An exposed stretch of β-strands poses a mixed problem for a binder: charged side chains and backbone groups that water already satisfies lie beside nonpolar ones that call for cover. The site on this colicin from Pseudomonadota combines such strands with neighbouring loops, and the binder is a nanobody that approaches them with its three recognition loops, CDR1, CDR2 and CDR3. All structures and effects described here come from computational assessment of the interface, not from experiment.

Target sequence: MIFVTGLPDWLVACFRIALLGEIYQNIRAIAVGYSEGSELLIRYYLDREPTDFDRESAEIVITNLEAAITEVRLSKVDVECIYTSDLQRDLPPLSGFIYARREIS

Starting nanobody: EVQLVESGGGLVQPGGSLRLSCAASGFSFNIWAMSWVRQAPGKGLEWVSYISADGSTTNYADSVKGRFTISRDNSKNTLYLQMNSLRAEDTASYYCARLSYNYDTFDVWGQGTLVTVSS

This is the structural model for those sequences.
């Protein structure tokens, strides 16, 4: 799967809707990979080891996203949740970040 | 320094099995997607398999589906390739490779490990 560089505007708009009320304190950043084959990878970078809560929360966002998309049928949607203490600037953005927590060091 | 070091290659009869390992160091292995890529003698590079950073998603080339299994253990910074039902055409040097930030290329490579399947 090869991701495009940058996120299409329609997809960013859909994520804005899908993420309303779904951001919580442990999410450091959310990166999205999008391919020309309409494949989607949603990556949560967390400040703790993933729990069932984190995985369930990501599934809610997928549900919201699929309800918001009207123009394109996604062929594949995957999510992954990753604990990391790496600097935010060093986190792989895939096609681009859709959320980044303000971090004070 | 950033390193990938493959091991587990060798001589095996057709129908046999081998397990390749790739030890990663010098970078945060768990946030990087990985692939196996092979090169048969005198041939070009052929992508074999992919695994996402947390290991939840895998993909395979049609030529190896059902016979090869990619896996990773992020606590040990190690990538694996289980190869079963080996065939003569699987003879190649096998490389562990890290996908770039945007998944458009491989930006770190191991030295390779040779797998020979004798007929």
């Amino acid at each position: 799967m090869i991701f495009v560089t940058g996120l299409p505007d329609w997809l960013v708009a859909c994520f804005r809707i899908a993420l309303l009320g779904e951001i919580y304190q442990n999410i450091r950043a959310i990166a999205v990979g999008y391919s020309e084959g309409s494949e989607l990878l949603i990556r949560y970078y967390l400040d703790r080891e993933p729990t069932d809560f984190d995985r369930e929360s990501a599934e809610i966002v997928i549900t919201n996203l699929e309800a918001a998309i009207t123009e394109v049928r996604l062929s594949k949607v995957d999510v992954e949740c990753i604990y990391t203490s790496d600097l935010q600037r060093d986190l792989p953005p895939l096609s681009g970040f859709i959320y980044a927590r303000r971090e004070i060091s | 320094e950033v390193q990938l070091v493959e091991s587990g290659g060798g001589l095996v009869q057709p129908g046999g099995s081998l397990r390749l390992s790739c030890a990663a160091s010098g970078f945060s292995f768990n946030i990087w997607a990985m692939s196996w890529v092979r090169q048969a003698p005198g041939k070009g590079l052929e992508w074999v398999s992919y695994i996402s950073a947390d290991g939840s998603t895998t993909n395979y080339a049609d030529s190896v589906k059902g016979r090869f299994t990619i896996s990773r253990d992020n606590s040990k910074n190690t990538l694996y390739l289980q190869m079963n039902s080996l065939r003569a055409e699987d003879t190649a040097s096998y490389y562990c490779a890290r996908l770039s930030y945007n998944y458009d290329t491989f930006d770190v490579w191991g030295q390779g490990t040779l797998v020979t399947v004798s007929s």

Residues are numbered sequentially along each chain, not by an antibody convention. Each design is compared with the parent sequence, the best one found up to that point, beginning with the starting nanobody.

## Design 1: S28G, N30G, Y101W

The replacements S28G, N30G and Y101W are together predicted to weaken binding. In the parent, CDR1 residues S28 and N30 hydrogen-bond to target D86 and the backbone of target Y83, respectively; the glycines keep neither bond. In CDR3, W101 preserves the tyrosine's packing against target P92 and P93 and extends it to L94. The added nonpolar contact apparently fails to make up for the lost polar ones.

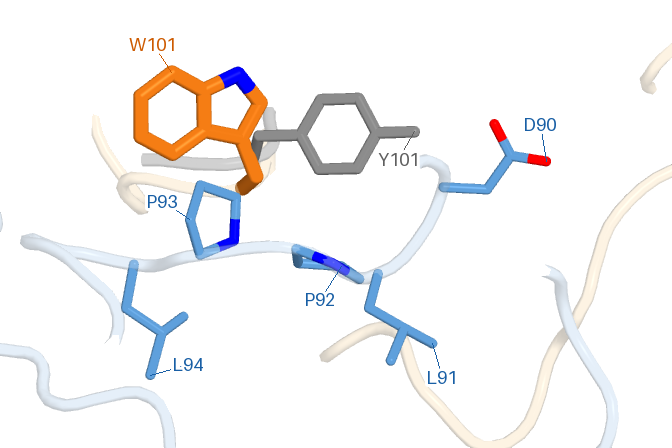
Y101W beside target P92, P93 and L94, with the old side chain in gray, the new one in orange and target residues in blue. Dashes in these pictures mark polar contacts in a single prediction; the text follows the consensus of the predictions, so the two can differ.

## Design 2: I31D, N59V, D104N

With I31D, N59V and D104N, predicted affinity is much lower. No reliable binding geometry emerges, so only the parent's contacts can be read. There, binder I31 rests against target Y45 and P92, while binder N59 and D104 only graze the surface. Placing a carboxylate against those rings should carry a desolvation cost, making I31D the likeliest cause.

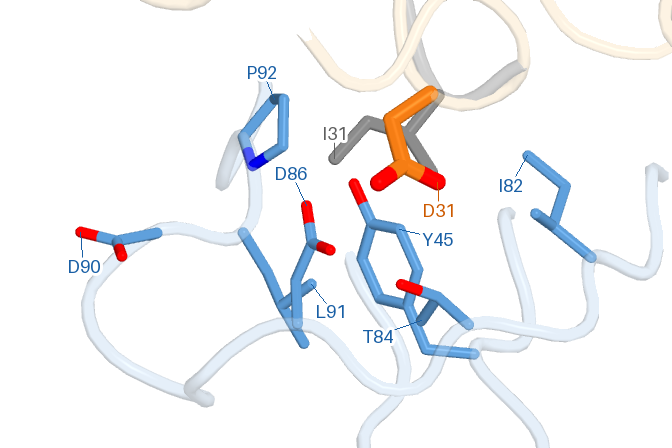
I31D, overlaid on the parent's pose, among target Y45, T84, D86 and P92.

## Design 3: A53W, S56Q, T57I

Changing CDR2 by A53W, S56Q and T57I is predicted to weaken binding greatly. In the parent, the backbone of binder A53 hydrogen-bonds to target E80, and binder T57 bonds to target D78. The variant cannot be placed with confidence. Tryptophan may be too large where the main chain approaches so closely, and isoleucine lacks threonine's hydroxyl.

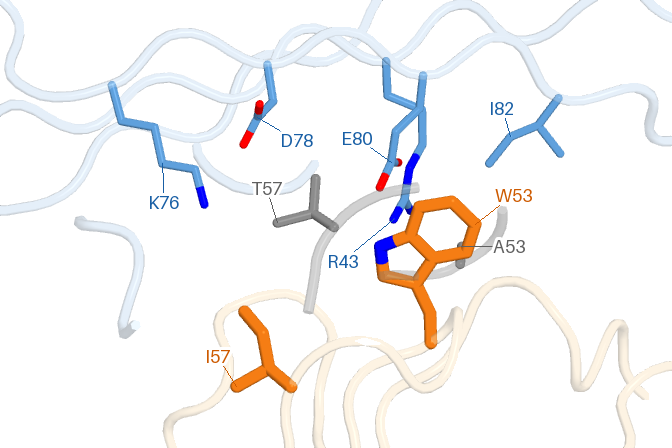
A53W and T57I near target R43, D78, E80 and I82.

## Design 4: A53L, Y101F

The pair A53L and Y101F gives a much lower predicted affinity. The model settles on no dependable complex. Phenylalanine retains the ring that binder Y101 lays against target P92 and P93, so suspicion falls more on leucine crowding the approach to target E80, although the two replacements are not separated.

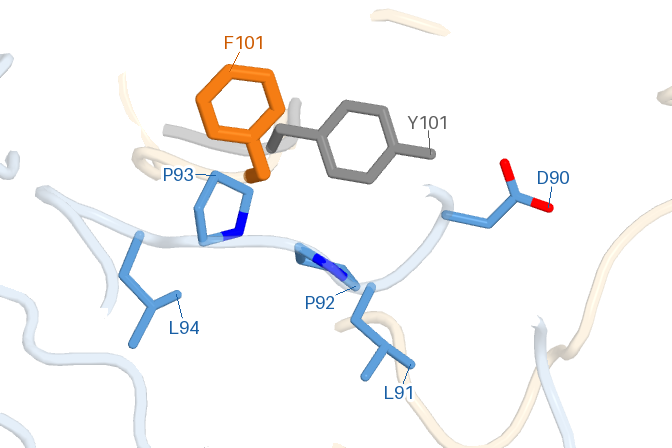
Y101F beside the target loop from D90 to L94.

## Design 5: N30W, Y101F, Y103L

Combining N30W, Y101F and Y103L is predicted to weaken binding sharply, and leaves the pose uncertain. The parent's Y103 lies against target F3 and L94 and hydrogen-bonds to target R43; leucine offers neither a flat ring nor a hydroxyl. Tryptophan also displaces the small amide that bonds to the backbone of target Y83. Either loss could matter, as could Y101F.

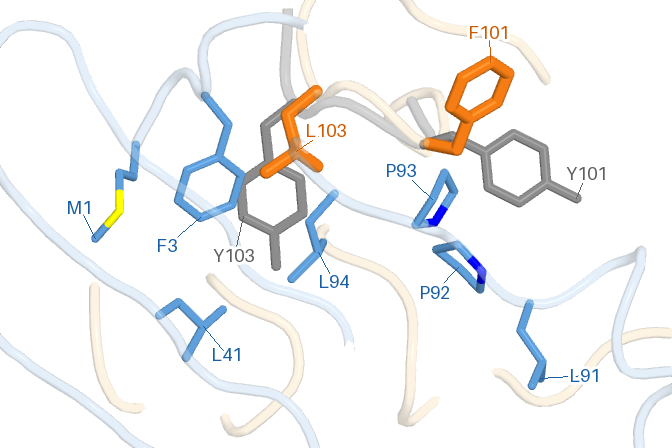
Y101F and Y103L with target F3, P92, P93 and L94.

## Design 6: N30F, D54N, Y103W

Predicted affinity falls steeply with N30F, D54N and Y103W. Binder D54 sits close to target E80, so a neutral amide ought to relieve repulsion. Any such benefit may be outweighed by losing the polar side chain at binder position 30 or enlarging the ring at 103, but there is no trustworthy structure to show which.

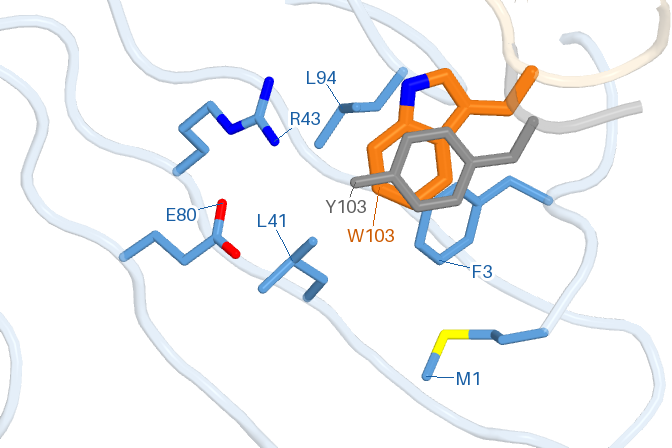
Y103W among target F3, R43, E80 and L94.

## Design 7: D54M, Y103R, F106Y

The set D54M, Y103R and F106Y is predicted to strengthen binding. Methionine removes the negative charge beside target E80 and packs against both E80 and I82. Binder R103 keeps contact with target F3 and forms a salt bridge to E80, though it trades the hydrogen bond to target R43 for an encounter between positive charges. Binder Y106 makes no lasting contact. Better charge matching around E80 is a plausible explanation, and this design becomes the parent sequence.

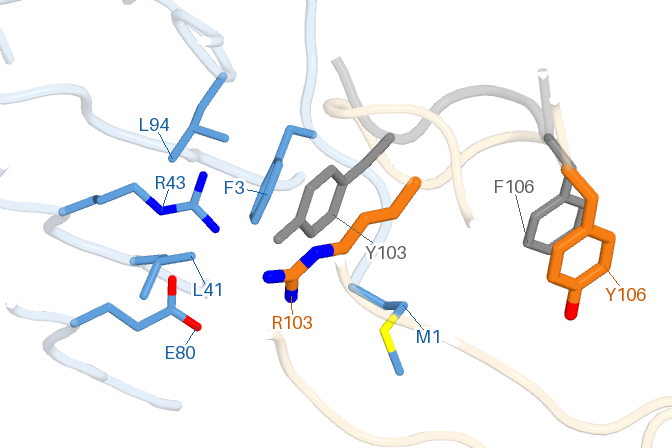
Y103R and F106Y, shown with target F3, R43 and E80.

## Design 8: A53T, R103Y

With A53T and the reversion R103Y, predicted affinity is much higher. Binder A53 hardly reaches the target in the parent, whereas T53 hydrogen-bonds to target E80 and packs against E80 and I82. The restored Y103 gives up the salt bridge but again bonds to target R43. The pair thus appears to provide E80 with a partner without bringing a positive charge near R43. Both replacements are carried forward.

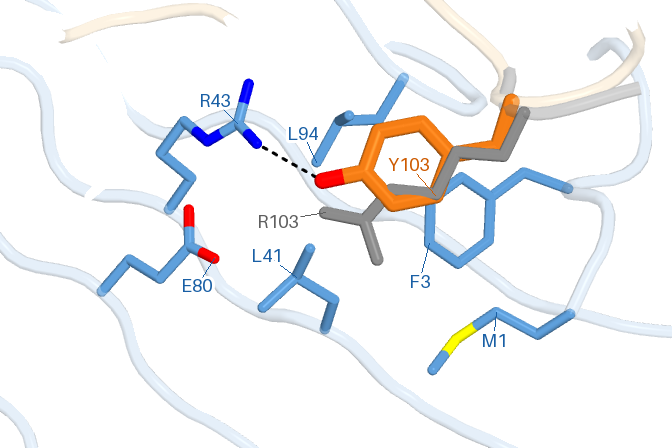
R103Y near target F3, R43 and E80.

## Design 9: I31L, T53A, M54S

Introducing I31L, T53A and M54S is predicted to strengthen binding. Binder L31 keeps isoleucine's contacts with target Y45 and P92, adds T84 and D86, and recovers a backbone hydrogen bond to target R43. In CDR2, the packing against target I82 is lost, but target E80 now receives hydrogen bonds from S52, the S54 hydroxyl, and the backbones of A53 and S54. Small neutral donors suit a carboxylate, and may share the credit with leucine's wider reach. This design becomes the parent sequence.

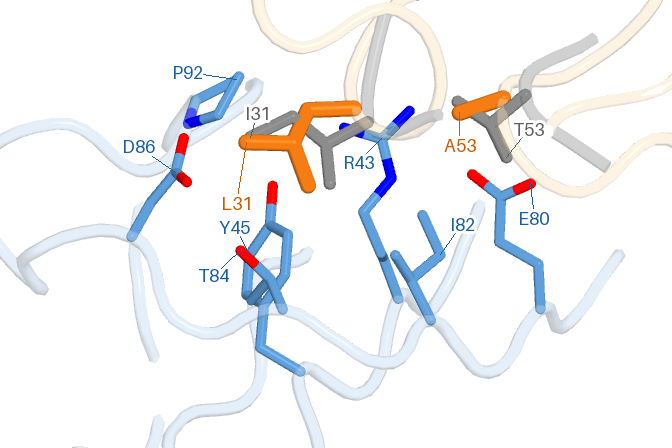
I31L and T53A with target R43, Y45, E80, T84, D86 and P92.

## Design 10: S54D, Y103G, T105Y

The replacements S54D, Y103G and T105Y lower predicted affinity substantially. Binder D54 loses serine's hydrogen bonds to target E80 and sets one acid beside another. Glycine at binder position 103 removes the ring that covers target M1 and F3, while binder Y105 finds no stable contact in return. The damage probably comes from both CDR2 and CDR3.

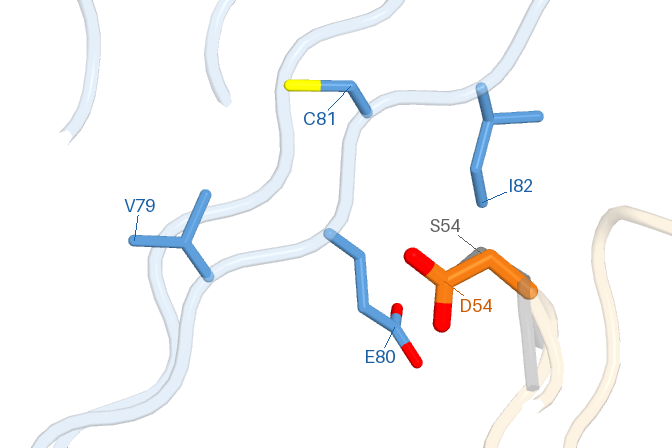
S54D beside the target strand from V79 to I82.

## Design 11: S52G, S54K, Y101T

Together, S52G, S54K and Y101T are predicted to weaken binding greatly. Both binder serines lose their hydrogen bonds to target E80. Lysine might seem a natural partner for that glutamate, but it forms no salt bridge and lies near the like-charged target R55. Binder T101 still touches target P92 and P93 and bonds to the L94 backbone, and binder N102 gains contacts with target F3. These CDR3 gains seem insufficient to offset the disruption in CDR2.

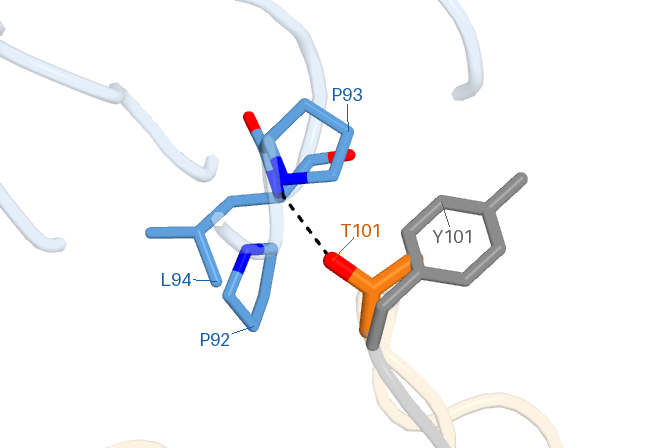
Y101T against target P92, P93 and L94.

## Design 12: L31I, D104P

Predicted affinity is far lower with L31I and D104P, and no convincing pose is found. Isoleucine at binder position 31 supports a defined complex in earlier parents, so it is unlikely to be the whole cause. Binder D104 has little contact to lose, but proline restricts the backbone and could distort CDR3 next to Y103.

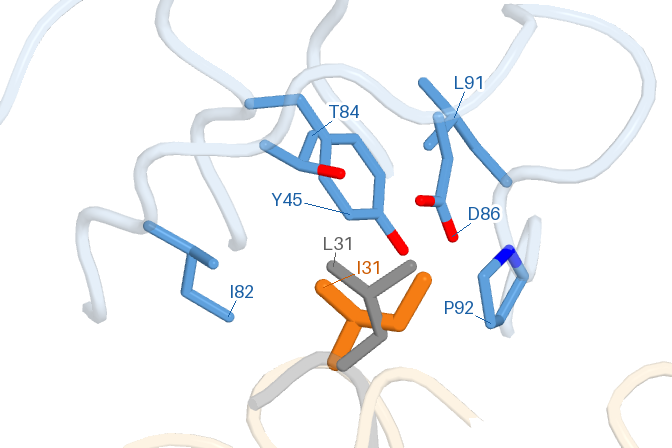
L31I among target Y45, T84, D86 and P92.

## Design 13: S28G, L31R, A53P

The combination S28G, L31R and A53P is predicted to weaken binding severely. Its placement is unresolved, but each replacement threatens a contact of the parent. Glycine removes the hydroxyl that bonds to target D86, arginine brings a long charged chain to the packing site at target Y45 and P92, and proline has no backbone NH to donate to target E80.

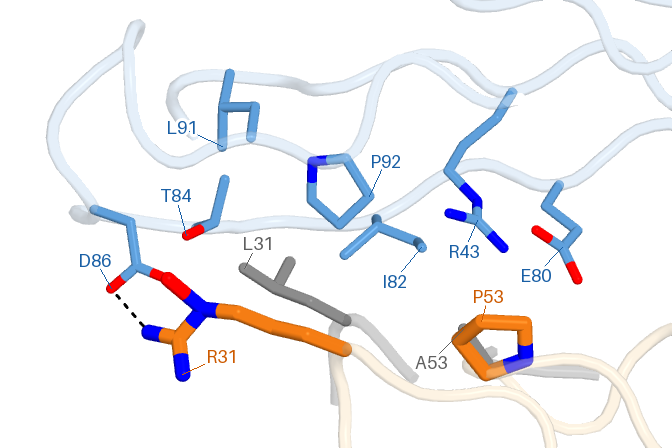
L31R and A53P with target R43, E80, D86 and P92.

## Design 14: F29L, A33P, S100N

With F29L, A33P and S100N, predicted affinity drops a long way. None of these binder positions makes a persistent target contact before or after. Nevertheless, target E80 loses its hydrogen bonds from binder S52 and the backbones of A53 and S54, while binder Y101 gains contacts with target F3 and R43. The replacements probably act indirectly, by changing how the loops are supported.

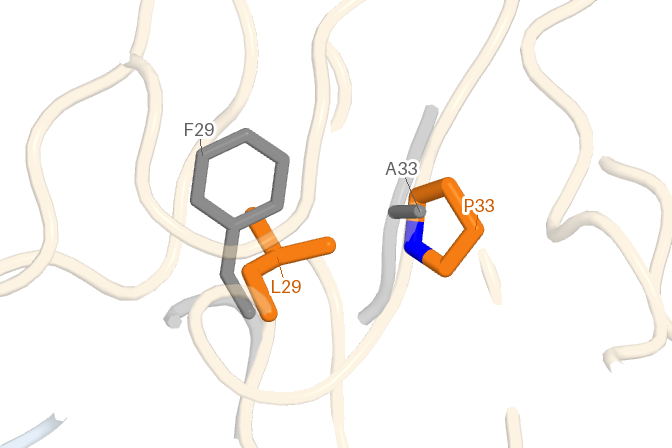
F29L and A33P, with no target residue near enough to be drawn.

## Design 15: S28K, S56R, T57N

Making S28K, S56R and T57N is predicted to weaken binding. Binder K28 turns a hydrogen bond to target D86 into a salt bridge, but binder L31 loses its packing against target T84 and D86. Binder R56 gives up serine's bond to the backbone of target V79 and approaches target R55, while binder N57 maintains contact with target D78. The new ion pair appears not to repay the repulsion and lost contacts.

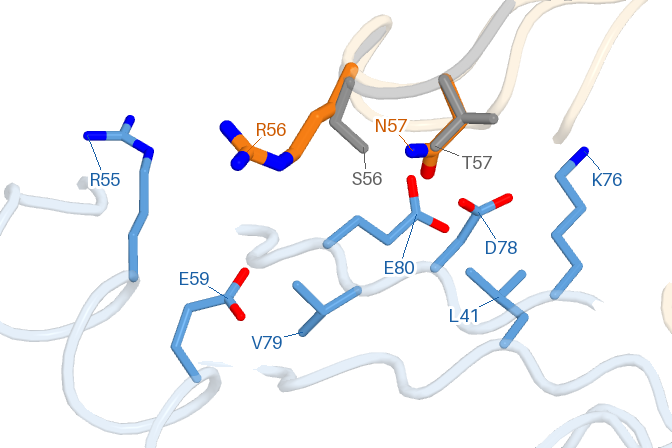
T57N and S56R near target R55, D78 and V79.

## Design 16: L31I, S54T, S56Y

The set L31I, S54T and S56Y yields a much lower predicted affinity. Binder I31 holds target Y45 and P92 but no longer reaches T84 or D86. Binder T54 packs against target E80 and I82 yet, despite its hydroxyl, loses the hydrogen bonds to E80. Binder Y56 forfeits the bond to the target V79 backbone. Even conservative changes in branching seem able to alter the fit, though their individual costs are unknown.

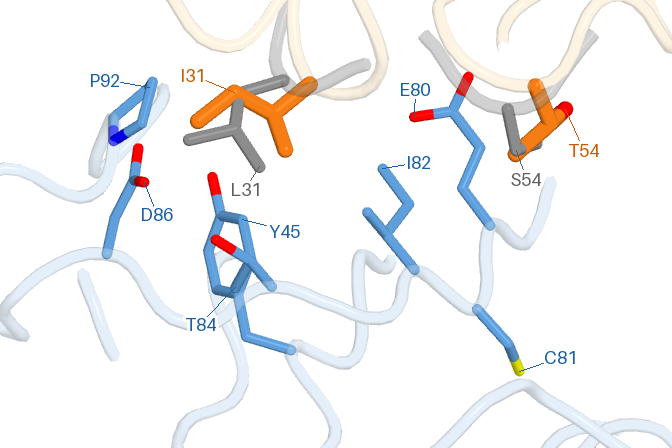
L31I and S54T with target Y45, E80, I82, T84, D86 and P92.

## Design 17: S28Y, Y103K

The pair S28Y and Y103K is predicted to weaken binding greatly, with no reliable arrangement of the complex. Tyrosine may be too bulky to reproduce serine's bond to target D86. Lysine removes the aromatic cover over target M1 and F3 and could be repelled by target R43. Arginine at binder position 103 does occur in an improved design, however, so positive charge alone is an incomplete explanation.

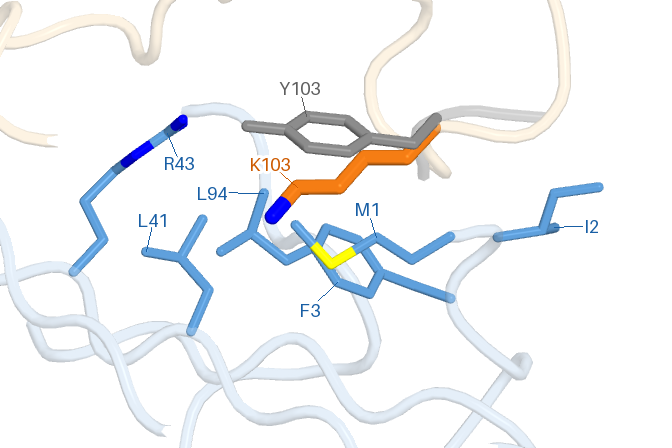
Y103K, overlaid on the parent's pose, near target M1, F3 and R43.

## What the site asks of a binder

Design 9 is the best overall, with a confidently modelled interface and a predicted affinity much higher than that of the starting nanobody. Its net replacements are I31L, D54S and F106Y, the last with no demonstrated role.

Final sequence: EVQLVESGGGLVQPGGSLRLSCAASGFSFNLWAMSWVRQAPGKGLEWVSYISASGSTTNYADSVKGRFTISRDNSKNTLYLQMNSLRAEDTASYYCARLSYNYDTYDVWGQGTLVTVSS

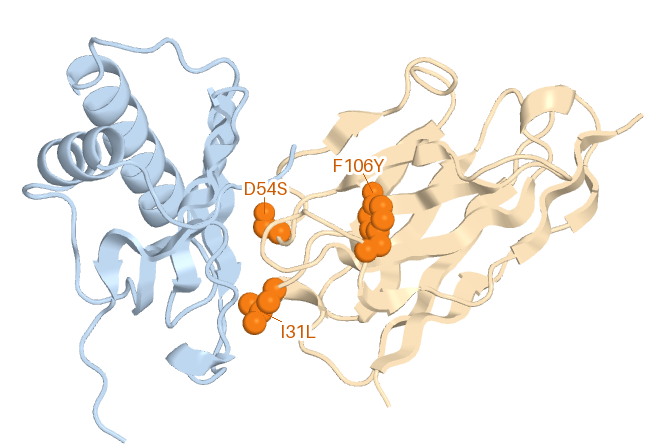
The final complex, with the target in pale blue, the binder in pale orange and side chains that differ from the start as orange spheres.

Along the target strand, the predictions favor small, neutral hydrogen-bond donors in CDR2. Binder S52, A53 and S54 engage target E80 through hydroxyls and backbone, S56 bonds to the target V79 backbone, and T57 rests against target D78. Threonine at 53 with methionine at 54 is a workable alternative, whereas designs with tryptophan, leucine or proline at 53 fare poorly.

In CDR1, they favor leucine at 31, spanning target Y45, T84, D86 and P92, with W32 also against P92 and the small polar S28 and N30 bonding to target D86 and the Y83 backbone. In CDR3, they favor tyrosine at 101 over target P92 to L94 and at 103 over target M1 and F3, with binder N102 between them pairing its backbone with that of F3.

The predictions argue against charges at binder positions 31, 54 and 56, glycine in place of contacting side chains, and new prolines in the loops. Because every design changes several residues at once, these preferences are inferences from combinations of replacements.